The target is a lamprey (Petromyzontidae) protein, fatty acid binding protein 10b, liver basic: MAFNGKWKLISTDNYDEFMKICKFPDDVIAKGRDAVTETTIEQTGDKFVVKAVTNGKEVVNSFTLGQETSLTGTLGTSAKCIAVLEGGKLIYKVDKLTHTQEVKGDELIENVTAGNVTMIRKHKRVA

The starting design is a 70-residue minibinder: MVVFNEDESFLELLEKFENAVSGEDGPMTKYILTVFFDQYPPPDPNNPEEVKEGKKELIRILEKMIEARQ

In silico complex, binder last:
Amino acid sequence: MAFNGKWKLISTDNYDEFMKICKFPDDVIAKGRDAVTETTIEQTGDKFVVKAVTNGKEVVNSFTLGQETSLTGTLGTSAKCIAVLEGGKLIYKVDKLTHTQEVKGDELIENVTAGNVTMIRKHKRVA
Amino acid sequence: MVVFNEDESFLELLEKFENAVSGEDGPMTKYILTVFFDQYPPPDPNNPEEVKEGKKELIRILEKMIEARQ
């Protein structure tokens, strides 16, 4: 299972431009630049359990490929999505947004596109 | 004009937000806010003050995002 492991966020390209087209307040954008995130992914068959720890606080989400699920975030937020796996690439289906994850060696690479802006998040395997 | 109340649940606040932003932007923005908005610690559900502060911060952010679209 290529996604299995513990991953540390090491870079986010186009972060400011992406957050601005999403109309986030400037102070929120500034705060997010310094966030430290580790993510543990456990895949068993079609089921994923994703545990993200940011600044010592944990958010756990689970989903099954092809099934609509509600993801929960910080501040109590939630959103629905359907995730599918195509050619080793995990694709989260959301209106007007392209979000993909792919493992290449010891990196987990996320592409997030809204409008004409693509944010690229890279994670390094740490376990 | 959308009015957010601290008495509303987190789910109710997000539903109001989604309805206030024109249909196509609502689901995308809610997804980004949920999945990539890891800059704030989650409120402890057993700590009423943290829940209250978390709702205040979410309301502030949602109001700003609505204003930016008007």

The binder's second helix lies against target residues Phe18, Cys22 and Phe24 on one side and Ala79, Val94, Leu97 and His99 on the other. The loop after it runs past target Val28, Lys31, Thr74 and Leu75, and the third helix meets target Lys23 and Pro25. All structures and binding effects here are computational predictions, not experimental measurements.

Swapped residues always belong to the binder, and the partners they touch belong to the target. The running best begins as the starting design.

## Mutant 1

Problem: In the binder's loop, Phe37 touches target Phe24, Val28 and Leu75, and Tyr40 touches Val28, Lys31 and Leu75. Are F37Q and Y40H a predicted gain, loss or wash?

Solution: A wash, so the running best stands. Gln37 keeps only a backbone hydrogen bond to Thr74, and His40 only Leu75. The contacts do not explain why this costs so little.

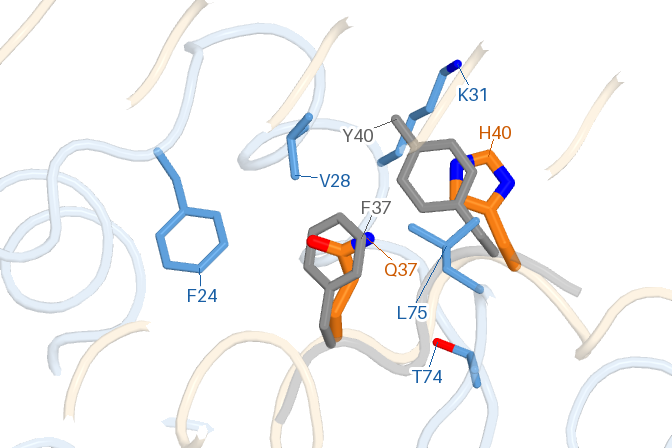
F37Q and Y40H near Phe24, Val28, Lys31, Thr74 and Leu75, with old side chains gray, new ones orange and target residues blue. Dashes in these pictures mark polar contacts in a single prediction; the text follows the consensus of the predictions, so the two can differ.

## Mutant 2

Problem: On the third helix, Gly54 grazes target Leu75, Arg60 forms a salt bridge with Asp27, and Lys64 touches Pro25. Up, down or flat: predicted binding after G54E, R60H and K64M?

Solution: Flat, and none is kept. The bridge goes, but Met64 reaches Val28 and new salt bridges elsewhere may compensate.

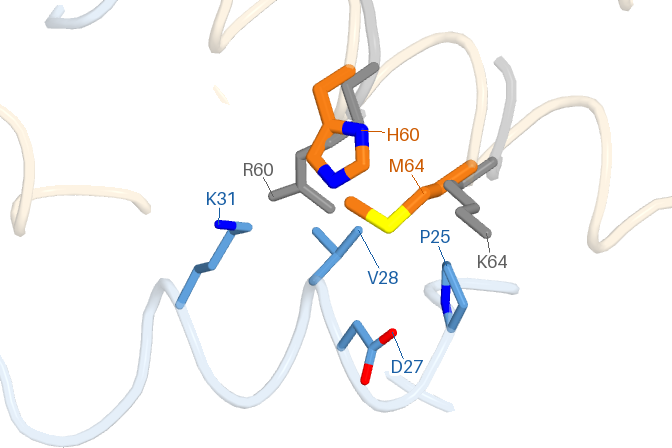
K64M and R60H near target Pro25, Asp27, Val28 and Lys31.

## Mutant 3

Problem: Phe37 rests against target Phe24, Val28 and Leu75. How does F37M alone affect the modelled bound state?

Solution: It is stabilised, and this becomes the running best. Met37 gives up Val28 but adds Met19 and closer contact with Thr74. A flexible hydrophobic chain probably fits here better than a rigid ring.

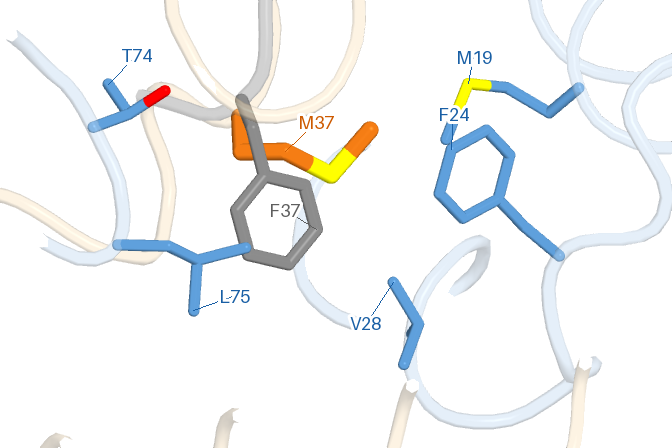
F37M among target Met19, Phe24, Val28, Thr74 and Leu75.

## Mutant 4

Problem: Tyr31, on the second helix, touches target Ala79, Cys81, Val94 and Leu97 and hydrogen-bonds to His99. Quick check on Y31D: predicted gain, loss or wash?

Solution: A loss. Asp31 bonds to the Lys96 backbone but loses Ala79, Cys81 and His99. It likely underfills a greasy pocket while placing negative charge near Asp95.

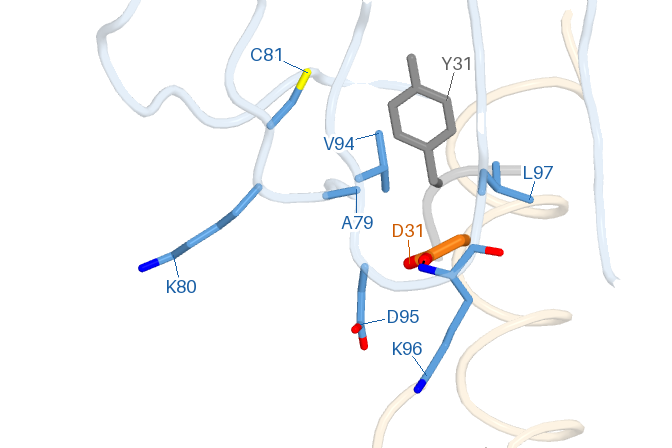
Y31D near target Ala79, Cys81, Val94, Asp95, Lys96 and Leu97.

## Mutant 5

Problem: Thr29, on the second helix, has no steady partner, while loop residue Asp38 bonds to target Thr37 and pairs with Arg121. Do T29I and D38P send predicted binding up, down or nowhere?

Solution: Up, and both join the running best. Ile29 reaches Phe24, and Pro38 settles against Ala35 and Thr54. Added hydrophobic contact and a stiffer loop may outweigh the lost salt bridge, though neither swap can be credited alone.

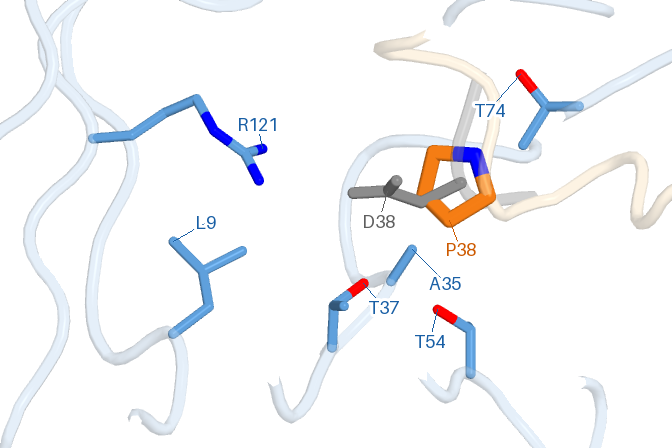
D38P near target Ala35, Thr37, Thr54 and Arg121.

## Mutant 6

Problem: Lys30 skims target Thr77 to Ala79, Pro41 touches Lys57, and Pro43 grazes Leu75 and Gly76. What do K30V, P41F and P43A do to the modelled complex?

Solution: They destabilise it. Val30 stays marginal, Phe41 lies against Leu75 and Thr77, and Ala43 takes over Lys57. Removing two prolines may let the loop shift unfavorably.

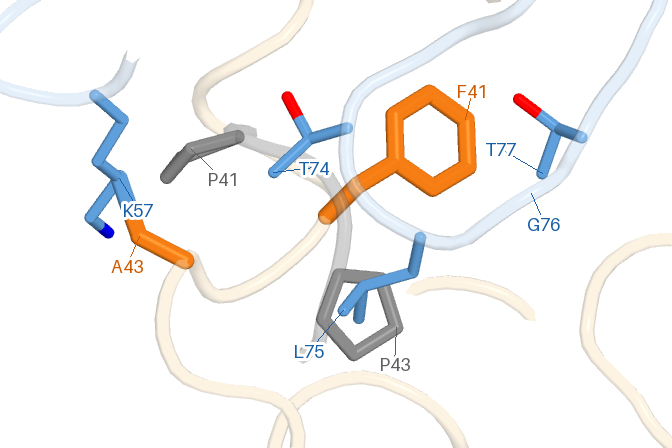
P41F and P43A near target Lys57, Leu75 and Thr77.

## Mutant 7

Problem: Tyr40 lies against target Val28, Lys31 and Leu75, and its backbone bonds to that of Leu75. Gain, loss or wash for Y40I, as computed?

Solution: A large loss. Ile40 still touches Leu75 but loses Val28 and Lys31, and its backbone bond moves to Thr74. Histidine lost the same two partners without harm in mutant 1, so a branched side chain may suit this loop less than a flat ring.

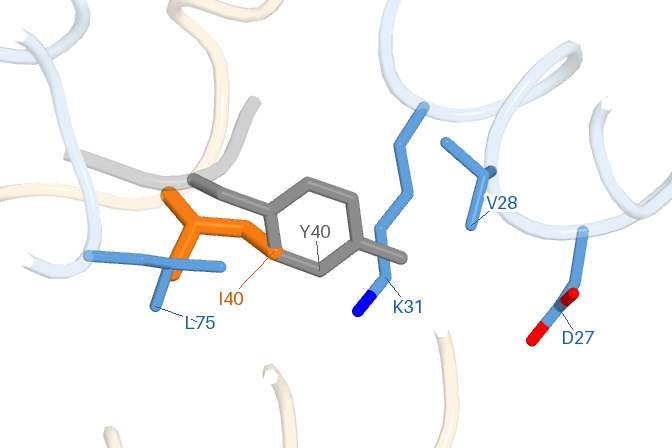
Y40I near target Asp27, Val28, Lys31 and Leu75.

## Mutant 8

Problem: Phe10, on the first helix, touches target Gly76, Val35 brushes Leu71 and Thr74, and Met65 touches Phe24. Up, down or flat: expected binding after F10L, V35M and M65Q?

Solution: Flat, so none carries forward. Leu10 keeps Gly76, Met35 leans on Leu71, and Gln65 bonds to the backbone of Cys22 and Lys23. Contacts lost elsewhere may offset these additions.

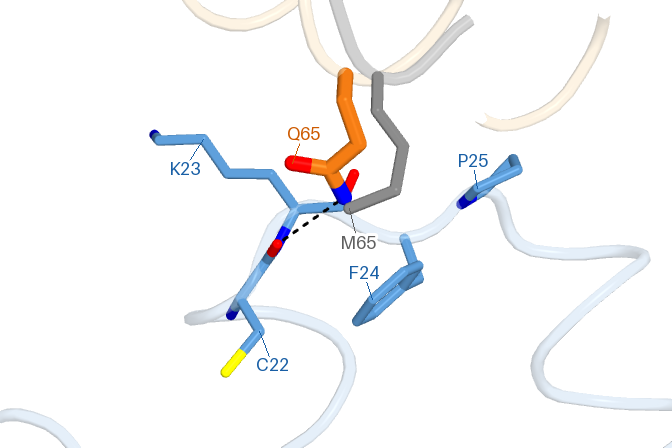
M65Q beside target Cys22, Lys23, Phe24 and Pro25.

## Mutant 9

Problem: Leu14 touches target Thr77, Pro27 touches Asp95, and Met37 sits among Met19, Phe24, Val28 and Leu75. How does the modelled bound state respond to L14E, P27S and M37N?

Solution: It is strongly destabilised. All three new side chains largely lose touch with the target. Vacating the hydrophobic site at 37 is a plausible cause, but glutamine was tolerated there in mutant 1, so the other swaps may share the blame.

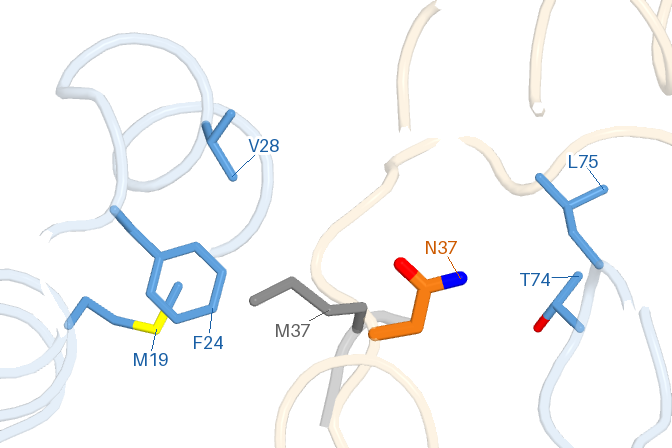
M37N near target Met19, Phe24, Val28, Thr74 and Leu75.

## Mutant 10

Problem: Ile29 and Met65 touch target Phe24. Thr34 contacts Leu71 and Thr72 and hydrogen-bonds to Thr74, Thr77 and Ser78. Are I29M, T34S and M65A a predicted gain, loss or wash?

Solution: A large loss. Met29 adds Cys22, but Ser34 loses Leu71 and Thr72, and Ala65 no longer reaches Phe24. The two smaller side chains probably leave gaps.

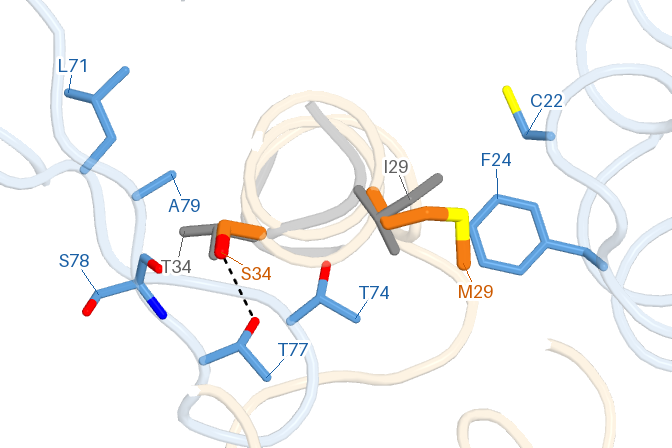
T34S and I29M near target Cys22, Phe24, Leu71, Thr77 and Ser78.

## Mutant 11

Problem: On the second helix, Met28 touches target Lys96 and Leu97, and Leu33 touches Phe24 and Leu75. Is predicted binding up, down or flat after M28N and L33M?

Solution: Down. Asn28 bonds to the backbone of Lys96 and Leu97, while Met33 loses Leu75. The new hydrogen bonds may not repay the lost hydrophobic surface.

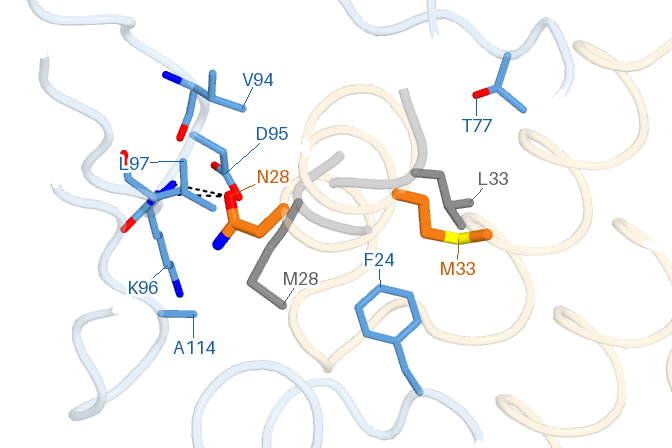
M28N and L33M near target Phe24, Lys96 and Leu97.

## Mutant 12

Problem: Ile32 nestles among target Phe18, Cys22, Phe24 and Leu97, Pro42 touches Val59 and Gly73, and Met65 touches Phe24. What is the impact of I32L, P42L and M65L on the modelled bound state?

Solution: It is essentially unaltered, and the running best stays. Leu32 and Leu65 keep their partners, and Leu42 keeps Val59. Similar hydrophobic side chains seem able to do the same job.

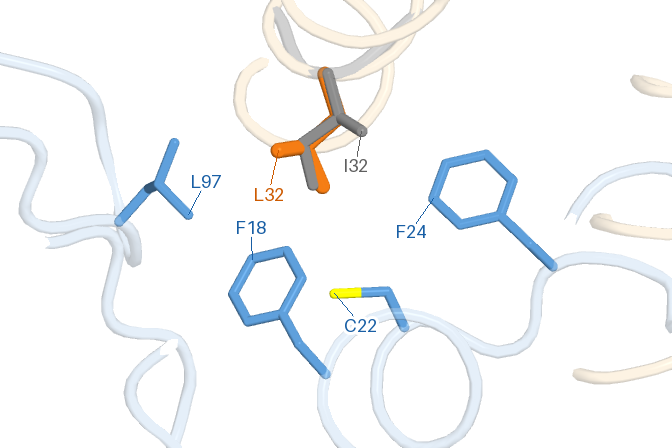
I32L among target Phe18, Cys22, Phe24 and Leu97.

## Mutant 13

Problem: Tyr31 spans the target pocket from Ala79 and Cys81 to His99, and Met65 touches Phe24. Quick check on Y31R and M65H: computed gain, loss or wash?

Solution: A large loss. Arg31 keeps the His99 bond and reaches Tyr92 but loses Ala79 and Cys81, while His65 adds Lys23. Burying a charge at 31 is the likelier cost, echoing mutant 4.

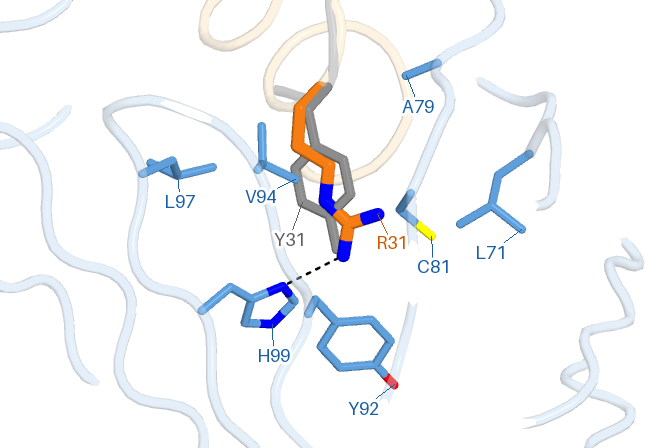
Y31R near target Ala79, Cys81, Tyr92, Val94, Leu97 and His99.

## Mutant 14

Problem: Loop residue Pro45 has no steady target contact. Up, down or flat: predicted binding after P45L?

Solution: Flat, and the swap is set aside. Leu45 finds no steady partner either, which probably explains the indifference.

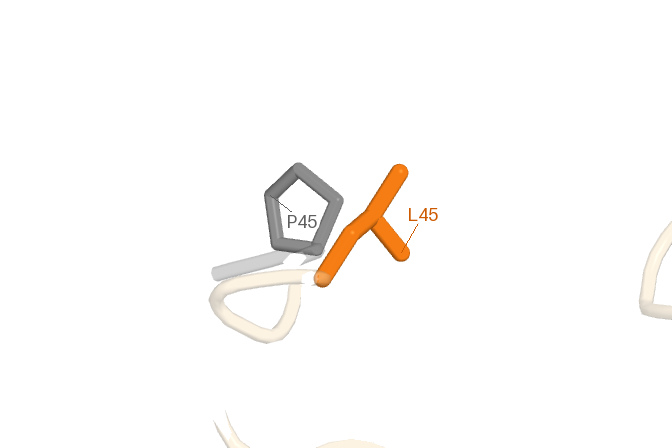
P45L, with no target residue close enough to be drawn.

## Mutant 15

Problem: Phe36, ending the second helix, touches target His99, Val112 and Arg121, and Tyr40 touches Val28, Lys31 and Leu75. How do F36L and Y40H affect the modelled complex?

Solution: They strongly destabilise it. Leu36 loses His99, though its backbone bonds to Arg121, and His40 loses Val28. Y40H was tolerated in mutant 1, so its partner swap or the changed loop around it may matter.

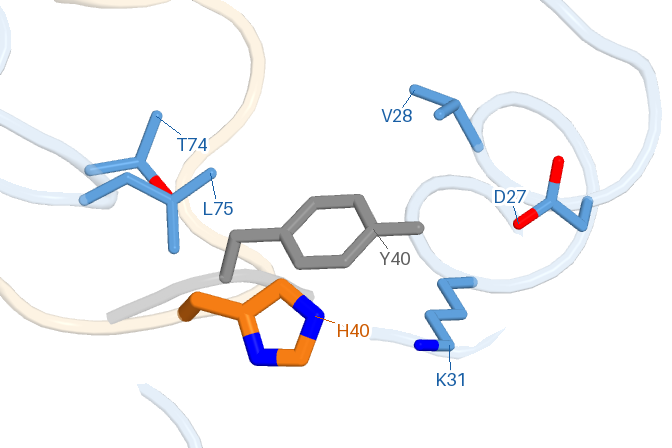
Y40H near target Val28, Lys31, Thr74 and Leu75.

## Mutant 16

Problem: Met37 touches target Met19, Phe24, Val28 and Leu75, and Pro38 touches Ala35 and Thr54. M37F and P38D restore the starting residues: predicted gain, loss or wash?

Solution: A large loss. Phe37 adds Lys31 and Gly32, and Asp38 regains the Arg121 salt bridge, so the contacts alone do not explain it. Loop shape may matter more than extra partners.

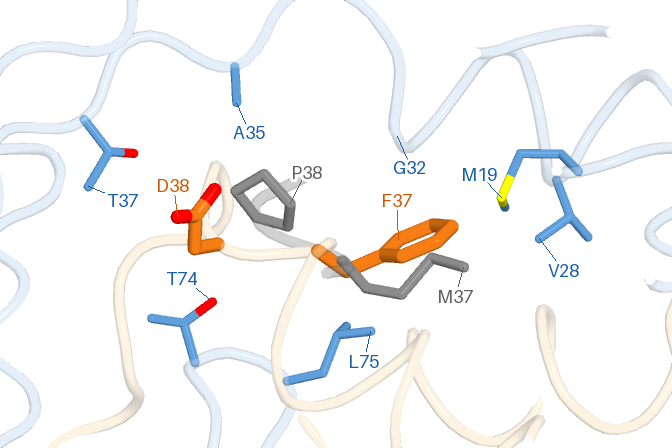
M37F and P38D near target Met19, Val28, Gly32, Ala35 and Thr37.

## Mutant 17

Problem: Tyr31 fills its pocket and bonds to target His99, while Lys64 and Ala68 touch Pro25 and Lys23 respectively. Is expected binding up, down or flat after Y31M, K64E and A68E?

Solution: Down. Met31 contacts much of the pocket but loses the His99 bond. Both glutamates keep their partners, but Glu64 lies near Asp27. The missing bond and charge repulsion could both contribute.

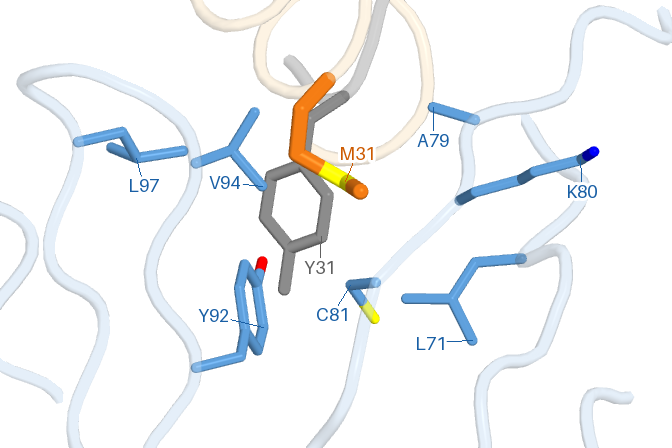
Y31M among target Ala79, Cys81, Tyr92, Val94 and Leu97.

## Mutant 18

Problem: Leu14 touches target Thr77, Ile32 sits among Phe18, Cys22, Phe24 and Leu97, and Leu33 touches Phe24 and Leu75. What do L14H, I32K and L33F do to the modelled bound state?

Solution: They destabilise it. His14 keeps Thr77, but Lys32 and Phe33 both lose Phe24, the latter shifting to Thr74 and Thr77. Lysine's charge probably suits this hydrophobic patch poorly.

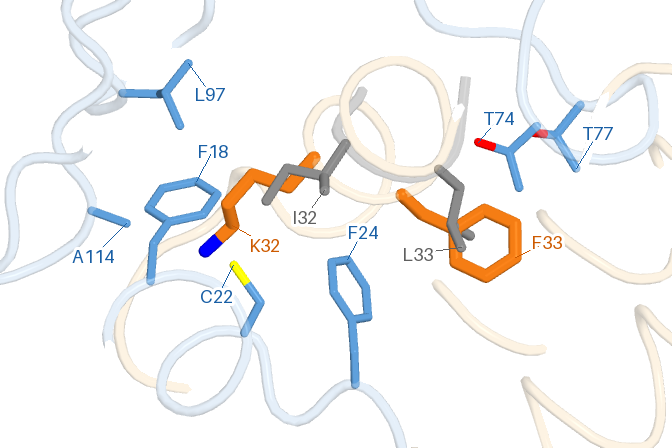
I32K and L33F near target Phe18, Cys22, Phe24, Thr74, Thr77 and Leu97.

## Mutant 19

Problem: Phe36 touches target His99, Val112 and Arg121, and Pro43 grazes Leu75 and Gly76. Arg69 touches Lys23 and bonds to the Cys22 backbone. Are F36L, P43M and R69Y a predicted gain, loss or wash?

Solution: A gain, and all three are kept. Leu36 holds His99 and Val112, with a backbone bond to Arg121. Met43 stays marginal, and Tyr69 keeps arginine's contacts. Removing positive charge beside Lys23 may help, but no swap is isolated, and F36L also appeared in the much weaker mutant 15.

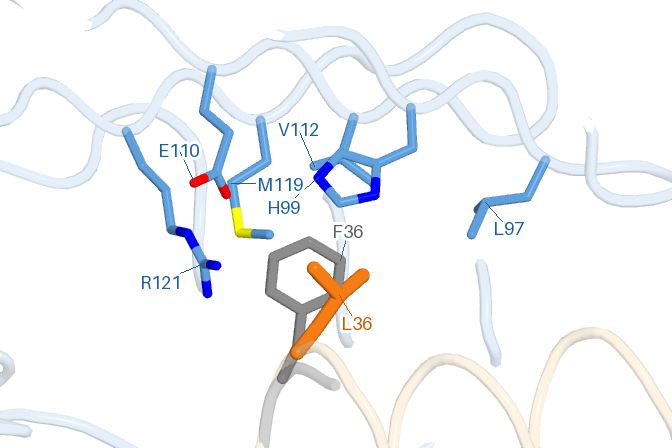
F36L near target Leu97, His99, Val112 and Arg121.

## The overall best

Mutant 19 carries T29I, F36L, F37M, D38P, P43M and R69Y. It is predicted to bind far better than the starting design, with a confidently modelled interface.

Its sequence is: MVVFNEDESFLELLEKFENAVSGEDGPMIKYILTVLMPQYPPMDPNNPEEVKEGKKELIRILEKMIEAYQ

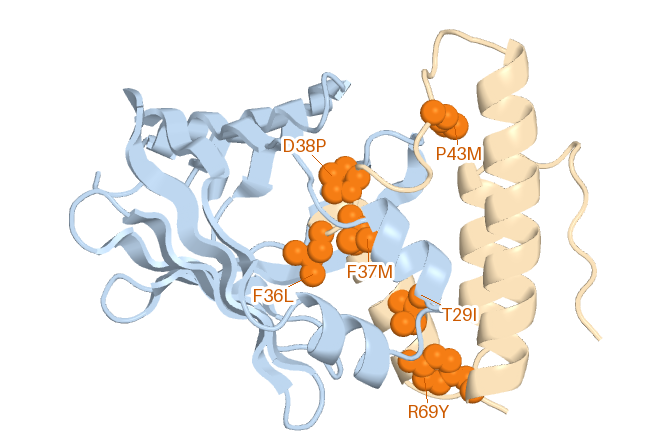
The final complex, with the target pale blue, the binder pale orange and side chains that differ from the start as orange spheres.

## What this target wants

The predictions favor a largely hydrophobic second helix and adjoining loop. At binder position 31 they favor tyrosine, which fills the pocket by target Val94 and Leu97 and bonds to His99. Position 32 suits isoleucine or leucine against target Phe18, Cys22 and Phe24. In the loop, single swaps support methionine over phenylalanine at 37, near target Met19, and tyrosine over isoleucine at 40, against target Val28 and Lys31.

Evidence from combined swaps also favors binder Met28 by target Leu97, Ile29 and Leu33 by target Phe24, Thr34 bonding to target Thr77, and Pro38 by target Thr54. Binder position 36 can take leucine in some settings, and 65 accepts methionine, leucine or glutamine beside target Phe24.

The predictions disfavor charge at binder position 31 and probably 32, and they caution against shrinking 34 and 65 together or removing the prolines at 41 and 43 together. Extra salt bridges or hydrogen bonds do not reliably improve predicted binding when they come at the expense of hydrophobic fit.